Changing a nanobody against a putative acetyltransferase

The target is a putative acetyltransferase from Rhodobacterales: MTPPIEPGAIRPATARDAAPCAAMVNAFIDAAPWHPRVHTAEDVARHYRDTVWTQRQVWVAGDPPHGFVAIDADGCITALYADPPRAGTGTRLITHAKARHTRLRLWTHQPNTAAQAFYAAQGFTELRRTDGDNEESVPDVLLEWTR

The starting nanobody, numbered sequentially along the chain like the target, is: QVQLVESGGGLVQAGGSLRLSCAASGRTSSIFAMGWFRQAPGKEREIVGAIIWSGGRTYYADSVRGRVTISRDYAQNTVYLQMNSLKPEDTAVYYCAAKGLDVTFGYSWRESMEYWGQGTQVTVSS

Here is the predicted structure of the unmutated complex.
Amino acid sequence: MTPPIEPGAIRPATARDAAPCAAMVNAFIDAAPWHPRVHTAEDVARHYRDTVWTQRQVWVAGDPPHGFVAIDADGCITALYADPPRAGTGTRLITHAKARHTRLRLWTHQPNTAAQAFYAAQGFTELRRTDGDNEESVPDVLLEWTR
Amino acid sequence: QVQLVESGGGLVQAGGSLRLSCAASGRTSSIFAMGWFRQAPGKEREIVGAIIWSGGRTYYADSVRGRVTISRDYAQNTVYLQMNSLKPEDTAVYYCAAKGLDVTFGYSWRESMEYWGQGTQVTVSS
């Protein structure tokens, strides 16, 4: 297999990035055995088309994007995706977010051990867990990074 | 922006029933789920239940399971909480809340809610 495509410069997302970003999310949902399909793929695509870049800070890697990060006004990472995973794109995106924030938080599912390992390596620490008090009904964990 | 307005609170006898309503207005196309929370004096705000807007899938907290039903009216952008067999410990301010689609997995119902109503008081007398 060829090496992953080198991430391009990280840039602010625009509306044209909506479809490829939504596609990354839907692919993750469909591939993760522990993740139920709560919202249809069409609803996810509509959310990205109509809402995400108007209500989040979104940066993308590549054109077309092969990774992105979305952050709300409270410093909560609402999405972080890279395709392929573990090719350095996630690290570049999180480093970009860290340069712009003094504190970042996120929720991730406890079965998603790869994400938890990634965030631990990025200096995030666990604040608390829940038993699945969320729309997926999957146990989750709140992680935090501070500068 | 989304605004949420609760109604239907009041005083009710133990064993009675009450129906709360929450009307959403503004950019309601950004709503992907709605829920009901309650907060008794000196307690943390806790979820009562929630509904996924598109498919109607519901979630109920264990403390109220079997006694409440959440439903929705698409035409009026309204969610309802039907509460039956009310107990004095159900006394609280009840809040309607709404959220968009969160694609970071693991958000708790409480942490993910983006819009909150002003609350409506429910008092259950013994």

All structures and binding effects here are computed rather than measured.

1. Is T104G, in the binder's CDR3, likely to hurt the interaction? Result: No, it is predicted to help. Threonine rests against target T78 and hydrogen-bonds to its backbone, while glycine only grazes F28, H35, Y81 and H109. Next door, however, binder F105 gains contact with target L80 and Y119. A flexible residue without a side chain may let the loop seat that ring better. This variant becomes the parent sequence.

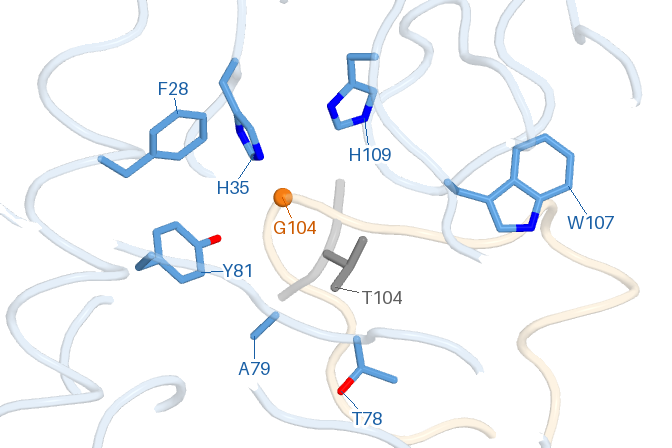
T104G near target H35, T78 and Y81, with the old side chain in gray, the new one in orange and target residues in blue. Each close-up shows one of several predicted models, with close polar atoms joined by dashes; a bond that most other predictions lack is treated as absent in the text.

2. True or false: L101F, also in CDR3, would impair recognition of the target? Result: True, predicted recognition is greatly impaired. Leucine nestles against target H39, V44 and H47. With phenylalanine, no reliable bound arrangement emerges, so there are no new contacts to explain the loss. The parent sequence stays.

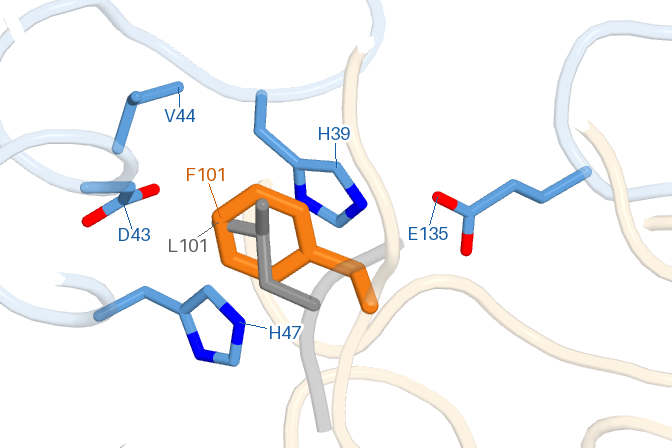
L101F beside target H39, V44 and H47.

3. What does F32I+L101S do to the strength of the complex? Result: It weakens the modelled complex sharply, and the variant is dropped. Binder F32, in CDR1, normally lies against target D43, R46 and H47, sharing H47 with binder L101. The variant cannot be placed with confidence. Shrinking both side chains plausibly removes too much nonpolar surface, though their effects cannot be separated.

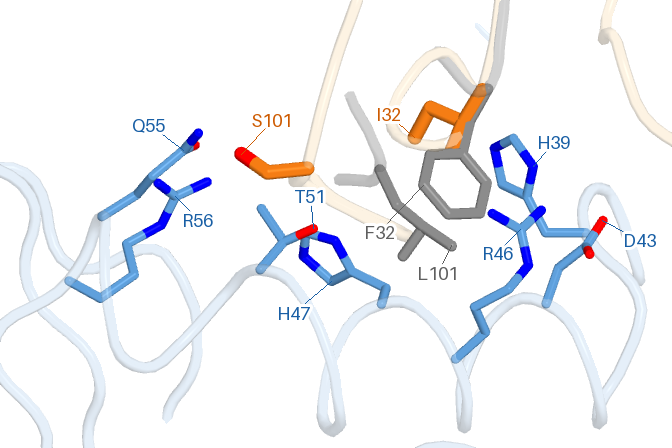
F32I+L101S laid onto the earlier design's pose, near target H39, D43, R46 and H47.

4. What happens to affinity when F32Y+G104S is introduced? Result: Predicted affinity falls, so the parent sequence stays. Tyrosine keeps the old ring's contacts, adds target H39, and hydrogen-bonds to R46 and the H47 backbone. Serine merely brushes target T78, A79 and W107, while binder F105 loses L80 and Y119. That reverses the gain seen with glycine and casts suspicion on G104S, although neither change is tested alone.

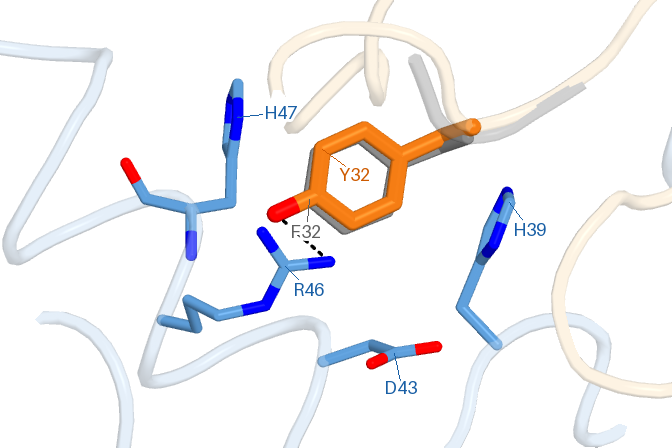
F32Y beside target H39, D43, R46 and H47.

5. Does Y107R+Y115H, a pair of CDR3 changes, raise, lower or preserve binding? Result: It raises predicted binding, and both changes enter the parent sequence. Tyrosine 107 touches target C76 and W107, whereas arginine keeps only W107. Position 115 goes from a glancing contact with target Q55 to no lasting contact, and binder E111 loses a hydrogen bond to target W107. Arginine can pair favorably with an aromatic ring, but these contacts do not explain the gain.

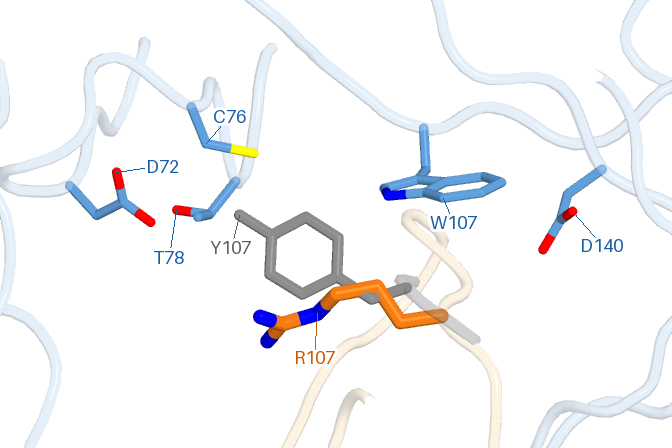
Y107R near target D72, C76 and W107.

6. Is G106T, in CDR3, likely to harm the interaction? Result: No, it is predicted to help a great deal, and it is carried forward. Glycine only skims the target, while threonine settles against N134 and E135 and hydrogen-bonds to E136. The backbones of binder D102 and G104 also gain hydrogen bonds to target E135 and E136, respectively. A small hydroxyl-bearing side chain seems to suit this acidic loop. The gain comes despite D102 sitting near the like-charged E135, and despite lost hydrogen bonds from binder R27, V103 and G104 to target D50, Y81 and H35.

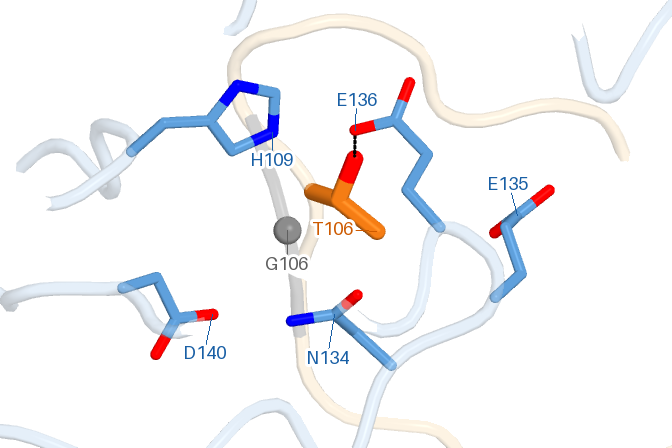
G106T beside target N134, E135 and E136.

7. Would F32L+I52V impair recognition of the target? Result: Yes, predicted recognition suffers badly, and the pair is set aside. Leucine 32 keeps target H47 but loses D43 and R46. In CDR2, valine 52 keeps target V38 but loses H39. Binder L101 also parts from target D43, and binder D102 trades its backbone bond to target E135 for a salt bridge with R56. The smaller side chains probably leave this patch underfilled, though either could be responsible.

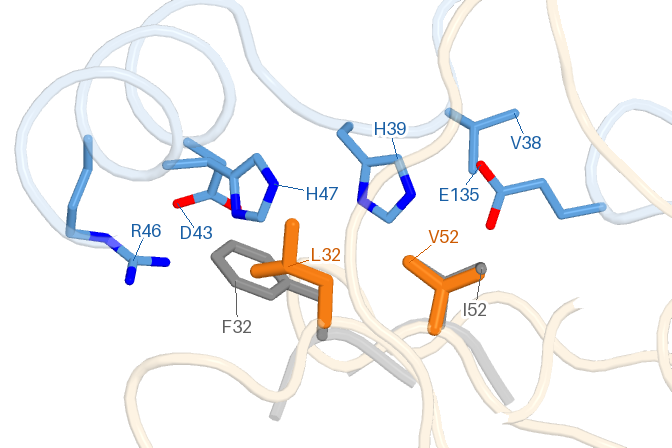
F32L+I52V near target V38, H39, D43, R46 and H47.

8. How does G104P+F105S affect the strength of the complex? Result: The modelled complex is much weaker, so the parent sequence stands. Proline touches target Y81, but glycine's backbone hydrogen bond to E136 is gone, and proline has no amide hydrogen to donate. Binder F105 had been lying against target I77 through Y81 and L106, whereas serine makes only faint contact with I77, T78 and W107. Either loss could be costly.

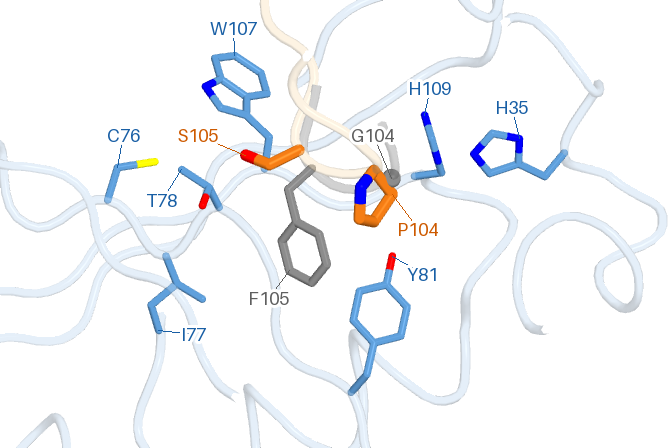
G104P+F105S near target I77, T78, Y81 and W107.

9. What happens to affinity when L101F is introduced into the current parent sequence? Result: Predicted affinity falls steeply, and the change is not kept. This time there is a structure to inspect. Phenylalanine retains target H39, V44 and H47, including the backbone bond to H47, but loses D43. Binder D102 and G104 lose their backbone bonds to target E135 and E136, while D102 pairs with R56. In these surroundings, the larger ring may nudge CDR3 away from the acidic loop.

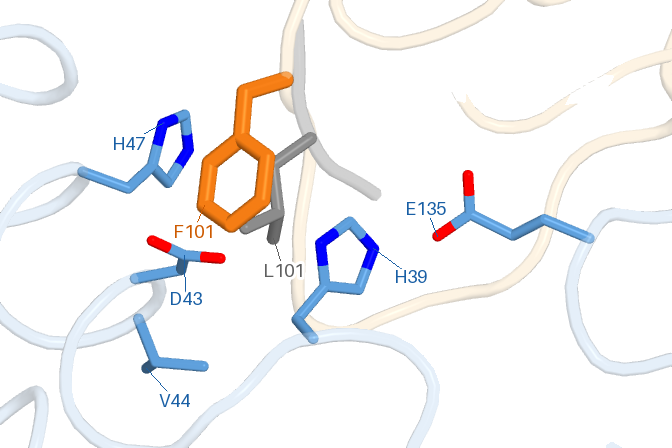
L101F among target H39, D43, V44, H47 and E135.

10. Consider F105R: does it raise, lower or preserve binding? Result: It lowers predicted binding greatly, leaving the parent sequence in place. Phenylalanine's broad contact with target I77 through Y81 and L106 gives way to contact with just T78 and W107. A flexible, charged side chain is probably a poor substitute for a flat ring at this largely nonpolar site.

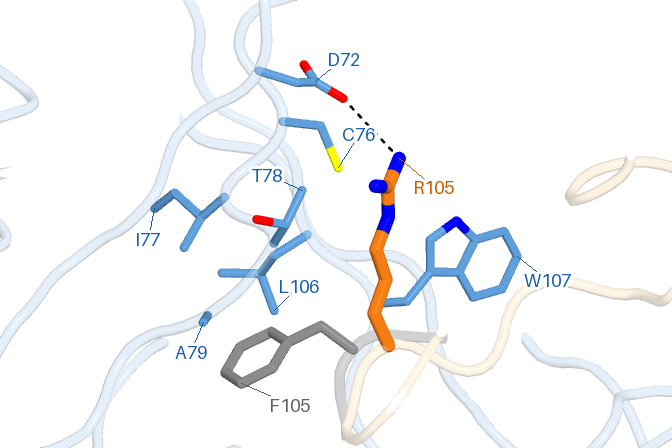
F105R near target I77, T78, A79, L106 and W107.

11. Is R107Y, a return to the starting residue, likely to hurt the interaction? Result: Yes, it is predicted to hurt considerably, so arginine stays. Arginine sits near the like-charged target R56, and tyrosine regains C76 and W107, which looks like a good trade. Yet binder D102 and G104 lose their backbone bonds to target E135 and E136, and binder T106 shifts from E135 to E136. This single change shows that arginine matters here, perhaps through the loop arrangement it supports.

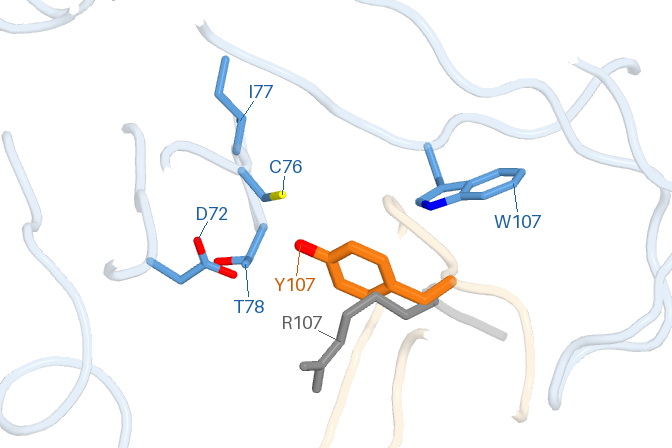
R107Y near target D72, C76 and W107.

12. True or false: F105S alone would impair recognition? Result: True, predicted recognition is severely impaired, and the variant is discarded. Serine gives up the ring's hold on target I77 through Y81 and L106, and just grazes W107, T108 and H109. Binder D102 also loses its backbone bond to target E135. Removing the ring is thus enough for a large loss, even without the proline of variant 8.

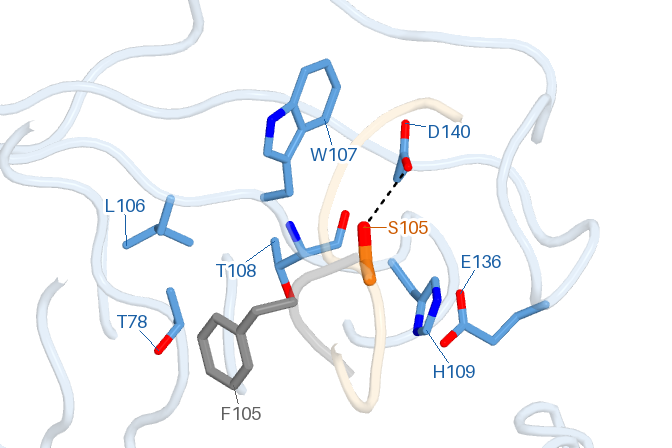
F105S near target L106, W107, T108 and H109.

13. What does F105Y+R107L do to the strength of the complex? Result: It weakens the modelled complex greatly, and neither change is kept. Tyrosine 105 touches only target T78 and W107, much as arginine did there. Leucine 107 leans on target W107, while binder G104 and T106 lose their links to target E136 and E135, respectively. The site holding phenylalanine may not welcome even an added hydroxyl, but losing arginine 107 could also account for the drop.

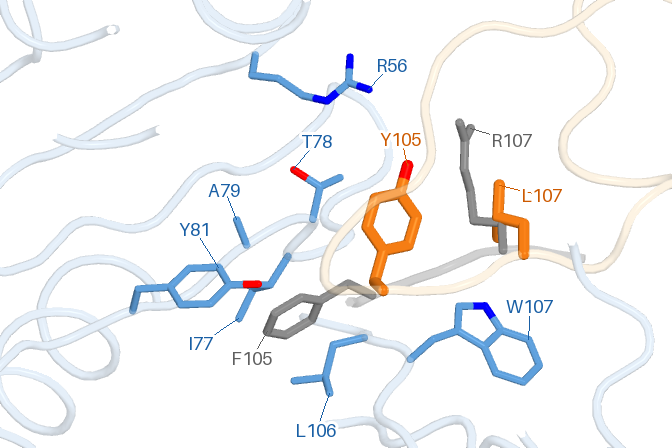
F105Y+R107L near target R56, T78, Y81, L106 and W107.

14. What happens to affinity with R57Y, in CDR2? Result: Predicted affinity falls, and the parent sequence is unchanged. Arginine lightly touches target P36, V38 and E136, while tyrosine only brushes S137. Binder T106 shifts from target E135 to E136. A positive charge near the acidic loop may be useful, but such light contacts offer little explanation.

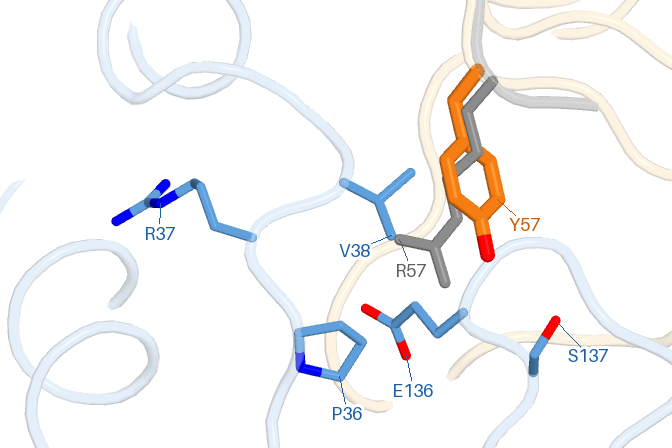
R57Y near target P36, V38, E136 and S137.

15. Does A33V+L101F raise, lower or preserve binding? Result: It raises predicted binding, and the pair joins the parent sequence. In CDR1, alanine 33 has no lasting target contact, while valine just reaches H39 and E135. Phenylalanine 101 makes the same contacts as in variant 9, but now binder G104 keeps its bond to target E136 and binder I52 gains E135. Binder D102 leaves target E135 for T78 and a salt bridge with R56, and binder T106 loses E135. Since L101F alone fares badly in the same parent, A33V makes the difference, perhaps by helping the loops accommodate the ring. Valine alone is untested.

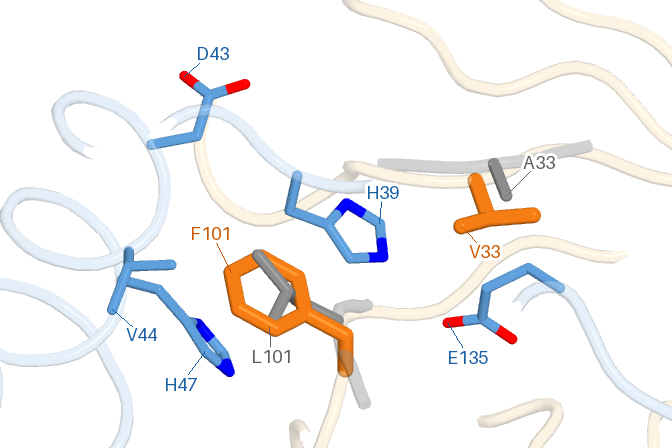
A33V+L101F near target H39, V44, H47 and E135.

16. Is R27A, in CDR1, likely to hurt the interaction? Result: No, the predicted interaction stays about the same. Arginine has only a marginal contact with target D50, and alanine has no steady partner, so this side chain seems to contribute little. With no clear gain, the parent sequence keeps R27.

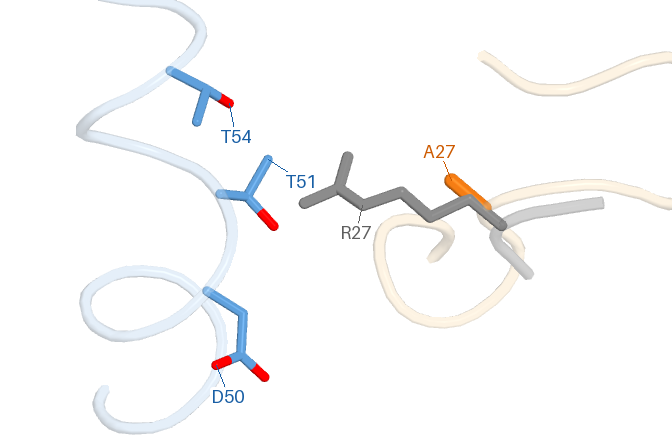
R27A near target D50, T51 and T54.

The best design overall is variant 15, carrying A33V+L101F+T104G+G106T+Y107R+Y115H. It is predicted to bind far better than the starting nanobody, with a confidently modelled interface.

Its sequence is: QVQLVESGGGLVQAGGSLRLSCAASGRTSSIFVMGWFRQAPGKEREIVGAIIWSGGRTYYADSVRGRVTISRDYAQNTVYLQMNSLKPEDTAVYYCAAKGFDVGFTRSWRESMEHWGQGTQVTVSS

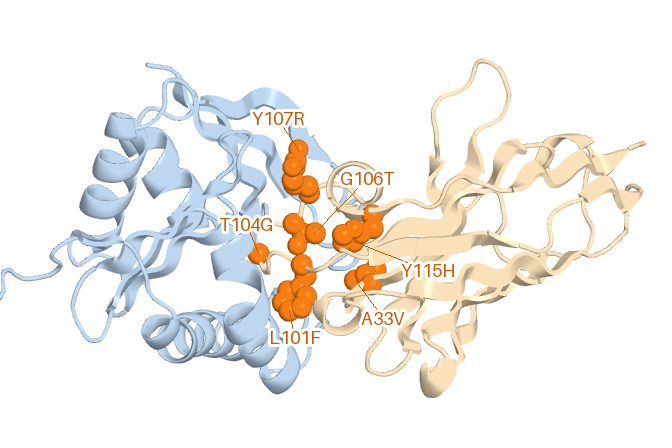
The final complex, with the target in pale blue, the binder in pale orange and the side chains that differ from the start as orange spheres.

What does this target want from a binder? The predictions favor phenylalanine at binder 105, against target I77 through Y81 and L106, preceded by a flexible glycine at 104. They favor threonine at 106, hydrogen-bonding to the acidic loop at target E136, and arginine at 107, which in the final design lies against target W107 and forms a salt bridge with D72.

Around target V38 through H47, the predictions favor substantial nonpolar side chains: binder F32, I52, and either L101 or F101 accompanied by V33. Binder W109 against target D133 through E135, and salt bridges from binder K99, D102 and E111 to target E135, R56 and R128, round out the modelled interface, though no variant tests those positions.

The predictions argue against small or charged residues at binder 105, replacing R107 or R57 with tyrosine, shrinking F32 together with I52 or L101, and introducing F101 on its own. A new hydrogen bond or salt bridge does not guarantee a gain, so judge each change by what happens to the rest of CDR3 as well.